A tyrosine on a helix of the target lay beneath two helices of the starting binder, with a strand edge and nonpolar patches nearby. The target was an autophagy-related protein from Pentapetalae, a group of flowering plants, and the binder was a 75-residue minibinder.

Target sequence: MAKSYFKQEHDLEKRRAEAARIREKYPDRIPVIVEKAERSDIPNIDKKKYLVPADLTVGQFVYVIRKRIKLSAEKAIFIFVDNVLPPTGAIMSAIYEEKKDEDGFLYVTYSGENTFGC

Starting binder: QEESEEEKKKIKKKYVVVPNVNEYKFKQFIKEEIKHHIRFIKVLERKLKKDPGDKRLRRQLRQLKEELIDLKKML

This is the structural model for those sequences.
């Protein structure tokens, strides 16, 4: 889905240069962009740019996002990469190498529904 | 570039640097989420007693219980 605010606000060359600089300065972390799915009423996140340890699992990253949006425990949250719900045990660096954008960022969408609104 | 330390400071202002998974702060975060889940499970159980046919509440309760199991595995 090409509806990323980050992609709309910054052209490809600027995004690519930023990601390359991040990877150079923090080679053991991956740069991730986190954005809310448009149709979800889950709270907005206050920061969209993340440097994630290479060995962090998807499930662990979900709880990082929950903390940032201060989501109450009774509310569900799901994350999507390429509109697909990754396994909770998957390693973020493996997903990065497989699914990173051409600009060098990994784009993650979060939603309160377990189906991406595609 | 000779301004590498200045550039890292600017990056840290714009990026959330997620702590390593073995750090004490990450474990404490998980423990707090466990506490919150337990509390809200009790709230939903109380609500479901008043409205046993509410399929949405039943689904939410199941989801919270599954999440609680996953949280405990992360400790």
């Amino acid at each position: 889905m090409a509806k990323s605010y980050f992609k709309q606000e910054h052209d490809l060359e600027k995004r690519r240069a930023e990601a390359a600089r991040i990877r150079e300065k923090y080679p053991d972390r991956i740069p991730v962009i986190v954005e809310k799915a448009e149709r979800s009423d889950i709270p907005n996140i206050d920061k969209k740019k993340y440097l994630v340890p290479a060995d962090l699992t998807v499930g662990q990253f979900v709880y990082v996002i929950r903390k940032r949006i201060k989501l109450s425990a009774e509310k569900a949250i799901f994350i999507f990469v390429d509109n697909v719900l990754p396994p909770t045990g998957a390693i973020m660096s493996a997903i990065y190498e497989e699914k990173k954008d051409e600009d060098g960022f990994l784009y993650v969408t979060y939603s309160g529904e377990n189906t991406f609104g595609c | 570039q000779e301004e590498s330390e200045e550039e890292k400071k600017k990056i840290k202002k714009k990026y959330v640097v997620v702590p390593n998974v073995n750090e004490y702060k990450f474990k404490q975060f998980i423990k707090e989420e466990i506490k919150h889940h337990i509390r809200f499970i009790k709230v939903l159980e109380r609500k479901l007693k008043k409205d046993p046919g509410d399929k949405r509440l039943r689904r939410q309760l199941r989801q919270l219980k599954e999440e609680l199991i996953d949280l405990k595995k992360m400790l």

All structures and binding outcomes here were computed, and none was checked by experiment. At the start, the binder's V16 and V18 paired through their backbones with target K49 and L51, while its Y15 sat among target I22, L51 and F105. Its second and third helices covered that tyrosine, target Y63, and reached R66. Each mutant was made from the template, the best design up to that point, and compared with it.

## Mutant 1: F29G/M74I

With F29G/M74I, predicted target binding was roughly preserved. In the template, F29 on helix 2 lay against target Y63 and K67, and M74 on helix 3 against target G59, Q60 and Y63. The mutant could not be placed on the target with confidence, so the tie was weak evidence that either side chain was dispensable. The starting design remained the template.

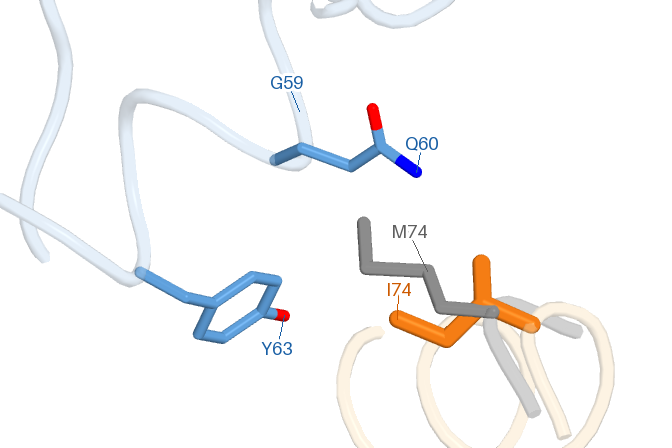
M74I laid onto the earlier pose near target G59, Q60 and Y63, with the old side chain gray, the new one orange and target residues blue. Each close-up shows one of several predicted models, with close polar atoms joined by dashes; the text goes by what most predictions agree on, which may be fewer bonds.

## Mutant 2: N20W/E33D/E67Y

Binding was modelled for N20W/E33D/E67Y, which helped. On helix 3, Y67 replaced a salt bridge to target R66 with a hydrogen bond and spread its ring over target A76, I77 and F78. D33 kept its own salt bridge to R66, and loop residue W20 met target P53 and D55. Added nonpolar burial plausibly contributed, though no substitution was isolated. This mutant became the template.

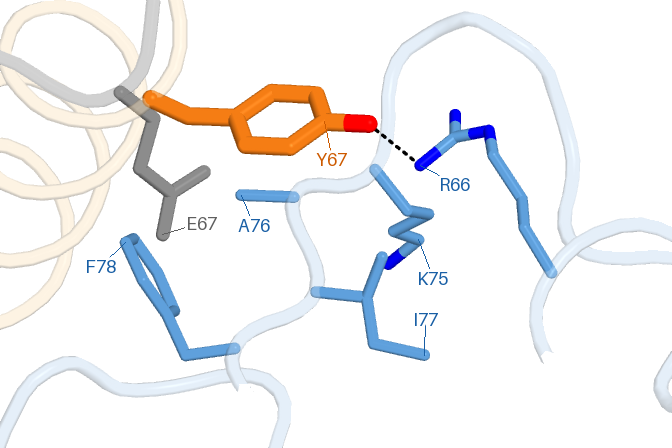
E67Y, with the old binder laid onto the new pose, near target R66, A76, I77 and F78.

## Mutant 3: W20A

W20A came out level with the template in the prediction. Alanine gave up the tryptophan's contacts with target P53 and D55 and made no lasting ones of its own. The large ring therefore seemed to add little, which pointed to the other substitutions as the source of the previous gain. The template kept W20.

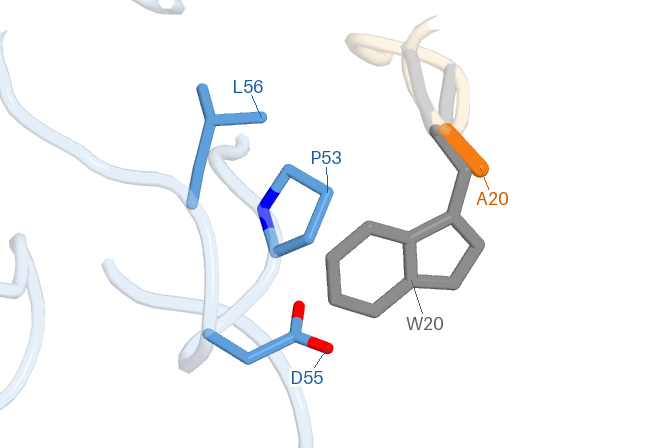
W20A beside target P53, D55 and L56.

## Mutant 4: E7D/F40M

The E7D/F40M variant was predicted to bind about as strongly as the template. On helix 1, E7 had formed salt bridges with target R21 and K25, and the shorter aspartate reached only K25. M40 rested against target E74 as phenylalanine had. Both conservative changes appeared tolerable, and neither was kept.

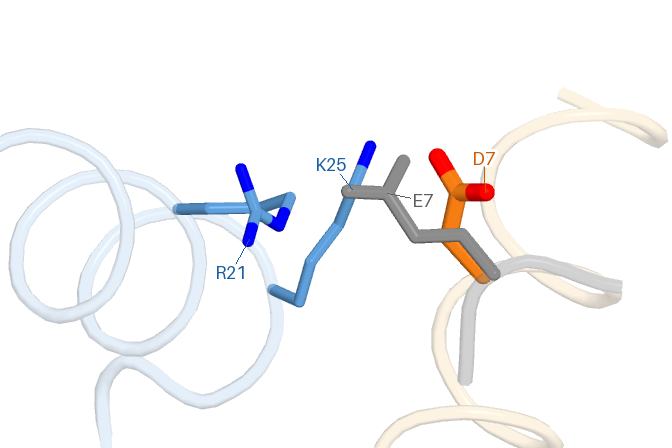
E7D beside target R21 and K25.

## Mutant 5: D33Q/E66I

Computed affinity following D33Q/E66I turned out higher. Q33 held target R66 through a neutral hydrogen bond in place of the salt bridge. On helix 3, E66 had hydrogen-bonded to target N114, whereas I66 lay against both N114 and F78. An aliphatic group may have suited that aromatic neighbour better than a carboxylate, which is costly to strip of water. Both substitutions were carried forward.

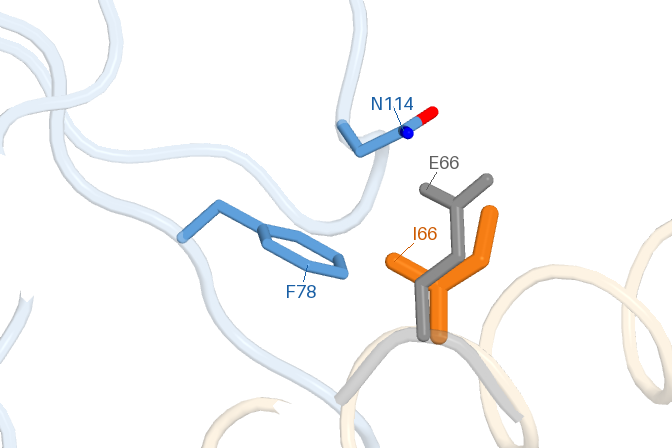
E66I beside target F78 and N114.

## Mutant 6: V18L

When V18L was made, predicted binding stayed put. This loop residue kept its backbone hydrogen bonds to target R29 and L51. Leucine still touched target Y50 and V64, but traded side-chain contact with L51, V52 and P53 for F61. The pocket apparently accepted either aliphatic shape, and valine was retained.

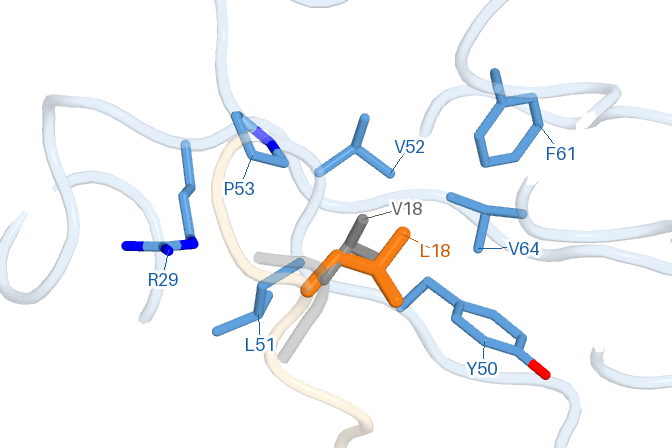
V18L among target R29, Y50, L51, V52, P53, F61 and V64.

## Mutant 7: E3F/H36L/Q63M

With E3F/H36L/Q63M, modelled target binding was enhanced. Near the binder's N-terminus, F3 lay along target R21 and K25, where glutamate had found no steady partner. L36 touched target E74 instead of A73. M63 lost the glutamine's hydrogen bonds to target N114 and only grazed that loop, while binder H37 gained target F78 and binder F40 gained A76. The benefit could have come from F3 or from this resettling. The mutant became the template.

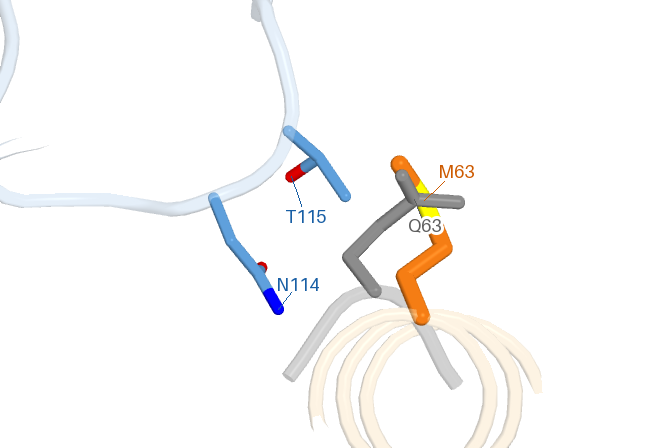
Q63M, with the old binder laid onto the new pose, near target N114 and T115.

## Mutant 8: Q1R/E7Q/F26Y/L71T

Binding was computed for Q1R/E7Q/F26Y/L71T, which hurt it. R1 and Q7 lost faint contacts around target R21. On helix 2, Y26 added a hydrogen bond to the backbone of target Q60 but lost the phenylalanine's contact with target Y63. T71 hydrogen-bonded to target T88. The new polar bonds may not have repaid the loss of nonpolar surface, although the cause could not be singled out. The template stood.

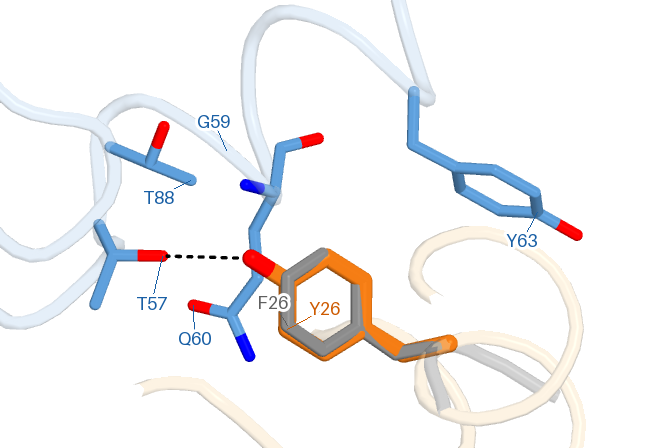
F26Y near target G59, Q60 and Y63.

## Mutant 9: L71F

L71F came out ahead of the template in the prediction. Leucine, near the end of helix 3, had only brushed target T88, and the larger ring settled against it. Elsewhere, binder L36 gained target A76 and binder Q60 gained target E113, while binder H37 left F78. As a lone substitution, L71F earned the credit, probably by filling space that leucine left open. It was carried forward.

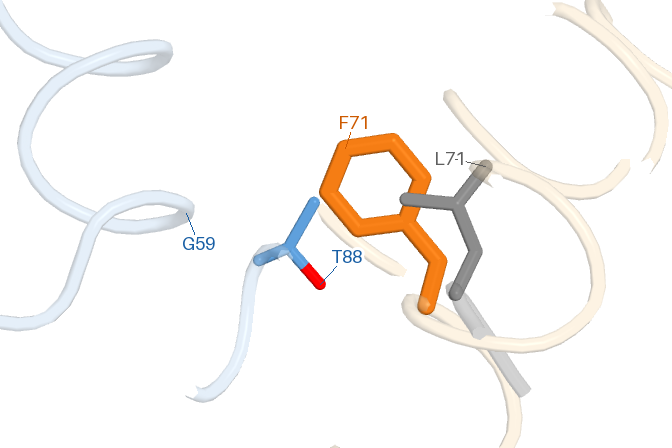
L71F beside target G59 and T88.

## Mutant 10: F29L/Y67K/M74I

The F29L/Y67K/M74I variant was expected to bind less strongly. In the template, Y67 now sat among target V62, F78, L85 and T88 and hydrogen-bonded to the I79 backbone. Lysine bonded to target P86 and T88 instead and lost V62, putting a charge in a largely nonpolar pocket. I74 lost target T57 and G59, while L29 kept target Y63 and R66. Poorer filling at 67 or 74 was a plausible cause, and nothing was kept.

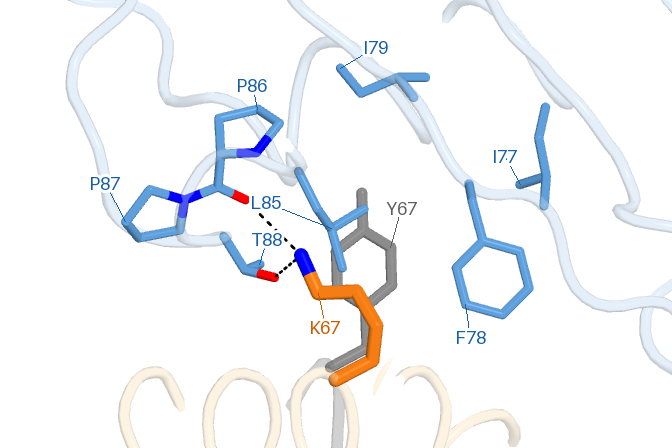
Y67K near target F78, I79, L85, P86 and T88.

## Mutant 11: Y15L/F26E/M63K

Predicted affinity following Y15L/F26E/M63K turned out far lower. Y15 had filled the pocket lined by target I22, L51 and F105, and F26 had covered target G59, Q60 and Y63. M63 had by now moved against target F78, F80 and L85. No reliable pose emerged for the mutant, so its contacts were unknown. Shrinking one anchor and charging the others probably removed too much hydrophobic contact at once. The template was unchanged.

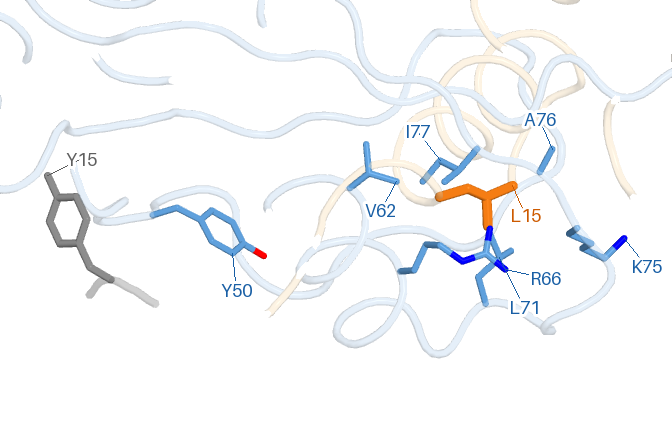
Y15L laid onto the earlier pose, with target Y50, V62, R66 and L71 among the residues drawn.

## Mutant 12: Y67Q/D70S/F71L

When Y67Q/D70S/F71L was made, modelled binding went down sharply. Q67 retained only target F78 from the tyrosine's pocket. S70 lost the aspartate's hydrogen bond to the backbone of target T88, and L71 scarcely reached T88, undoing mutant 9. Together the changes seemed to loosen the hold of helix 3 on this target loop. The mutant was discarded.

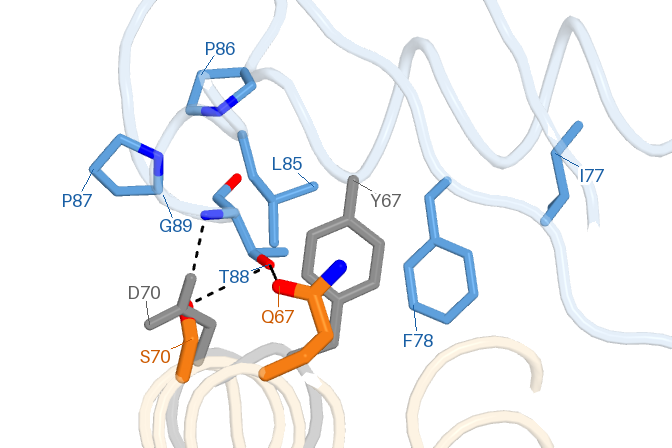
Y67Q and D70S near target F78, L85, P87 and T88.

## Mutant 13: F3Y/F29L/F40Y/L64I

With F3Y/F29L/F40Y/L64I, computed target binding was greatly diminished. Y3 lost the phenylalanine's contacts with target K25 and Y26, and L29 kept target Y63 but lost R66. Y40 turned from target K75 and A76 to E113, while I64 stayed against target F78. Several small losses may have added up, but the contacts did not clearly explain so large a drop. The template stood.

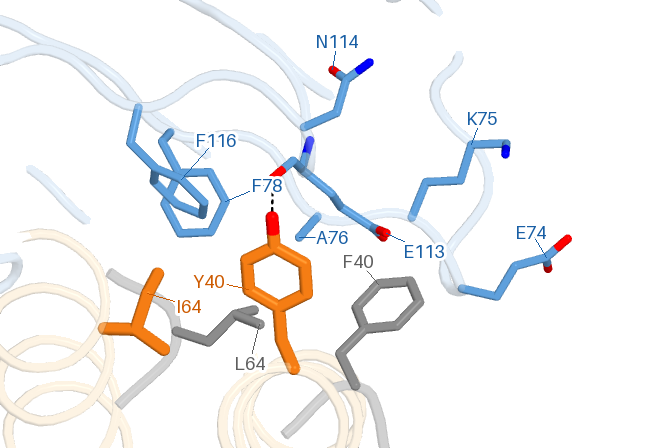
F40Y and L64I near target K75, A76, F78 and E113.

## Mutant 14: F29R/L64F/Y67Q

Binding was modelled for F29R/L64F/Y67Q, which hurt it severely. R29 brought a positive charge close to target K67. F64 left target F78 for E74 and K75, and Q67 moved from the tyrosine's pocket toward target R66, A76 and I77, though it still touched F78. The whole pose shifted, suggesting that charge repulsion, lost pocket filling or both had unseated the helices. Nothing was carried forward.

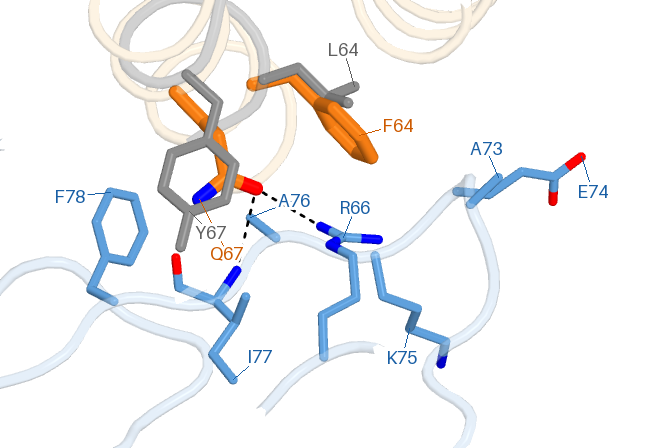
Y67Q and L64F, with the old binder laid onto the new pose, near target R66, E74, K75 and F78.

## Mutant 15: Y15F/L44Y/M74Q

Y15F/L44Y/M74Q was predicted to come out ahead of the template. F15 kept the tyrosine's pocket contacts without its hydrogen bond to target E18, so the hydroxyl appeared dispensable. On helix 2, Y44 hydrogen-bonded to the backbone of target E113, where leucine had merely skimmed T115. Q74 added hydrogen bonds to target T57 and T88. These polar links at the rim plausibly supplied the gain, and all three substitutions entered the template.

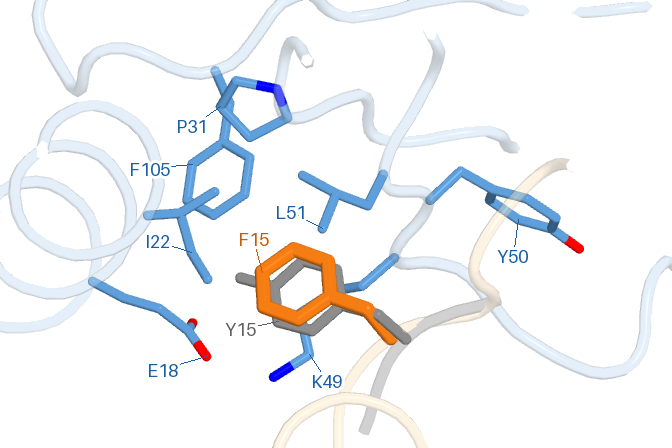
Y15F among target E18, I22, Y50, L51 and F105.

## Mutant 16: W20P/K25V/L64H/D70G

The W20P/K25V/L64H/D70G variant was expected to bind more strongly. P20 gave up the tryptophan's contacts with target R29 and D55, consistent with the tolerance of alanine there, and may have stiffened the loop. V25 sat against target Y63, which lysine had hardly reached. H64 kept target F78 and added a hydrogen bond to E113, while G70 bonded to target T88 through its backbone. Their separate contributions were unresolved, and the mutant became the template.

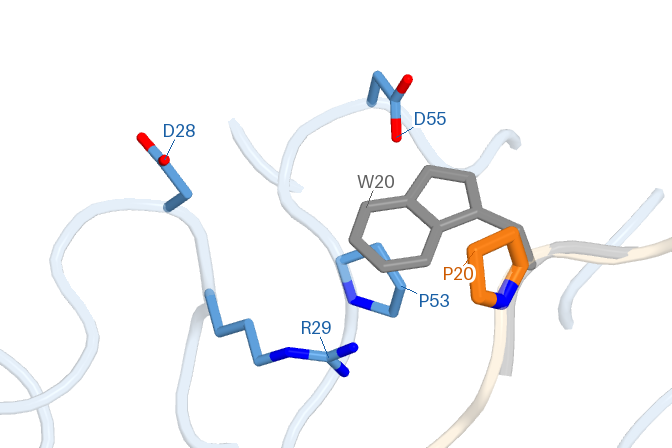
W20P beside target D28, R29, P53 and D55.

## Mutant 17: R56F/R59Q

Computed affinity following R56F/R59Q turned out essentially unchanged. These helix 3 arginines had only grazed target F116 and F80, respectively. F56 just reached target N114, and Q59 had no stable contact. Both positions seemed too peripheral to matter much, and the arginines stayed.

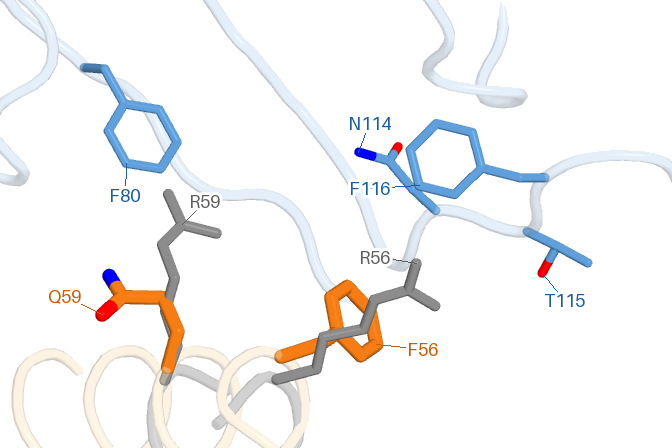
R56F and R59Q near target F80, N114, T115 and F116.

## Mutant 18: V25L/Q60N/Y67F

When V25L/Q60N/Y67F was made, predicted binding held steady. F67 occupied the same pocket of target V62, F78, L85 and T88 without the hydrogen bond to I79, suggesting that the ring mattered more than the hydroxyl. L25 drew back from target Y63, and N60 touched target E113 without hydrogen-bonding to it. The template was retained.

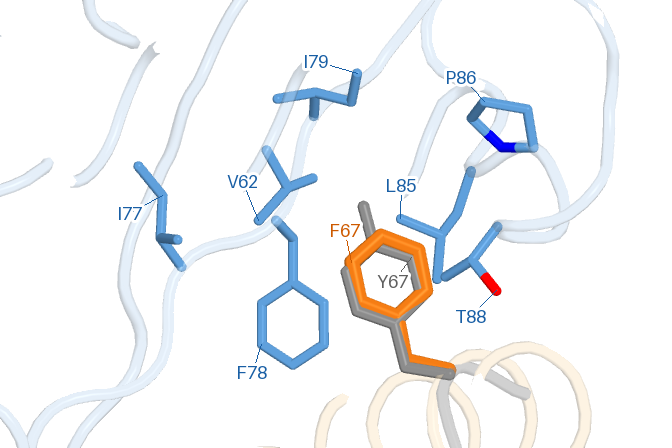
Y67F among target V62, F78, I79, L85 and T88.

## What the predictions favored

Mutant 16 was the best design overall, with a confidently modelled interface and far better predicted binding than the start.

Final binder: QEFSEEEKKKIKKKFVVVPPVNEYVFKQFIKEQIKLHIRFIKVYERKLKKDPGDKRLRRQLRMHKIYLIGFKKQL

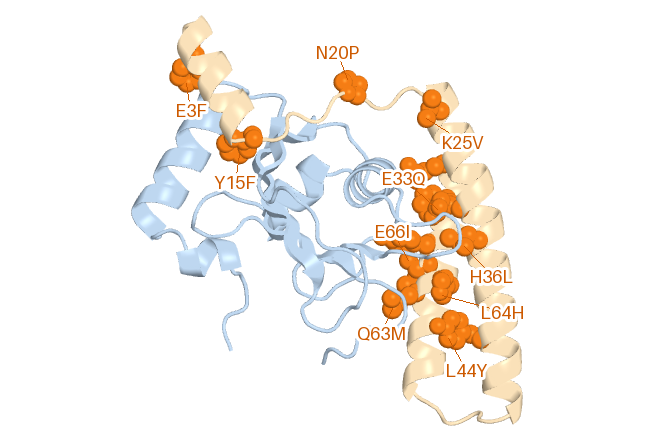
The whole final complex, with the target pale blue, the binder pale orange and side chains that differ from the start as orange spheres.

Along the target's K49–L51 strand, the predictions favored backbone pairing by binder residues 16 and 18. They accepted phenylalanine or tyrosine at binder position 15, in the pocket of target I22, L51 and F105, and valine or leucine at 18.

On the neighbouring face, they favored an aromatic ring at binder position 67, against target V62, F78 and L85, with nonpolar M63 and I66 alongside. Phenylalanine at 71, against target T88, was the one gain traced to a single substitution. The best designs also kept binder F26 and F29 over the helix bearing target Y63. Around the rim, binder Y44, Q60 and H64 hydrogen-bonded to target E113, and binder Q74 to target T57 and T88, though these residues were never tested singly. Binder positions 20, 56 and 59 were tolerant.

The predictions disfavored mutants with lysine or glutamine at binder position 67, charges at 26, 29 or 63, leucine at 15 or 29, or a smaller residue at 71. Each of those changes came with others, so the warnings apply most firmly to the combinations. Overall, the modelled target preferred ring-filled pockets and nonpolar cover, with added hydrogen bonds at the edges.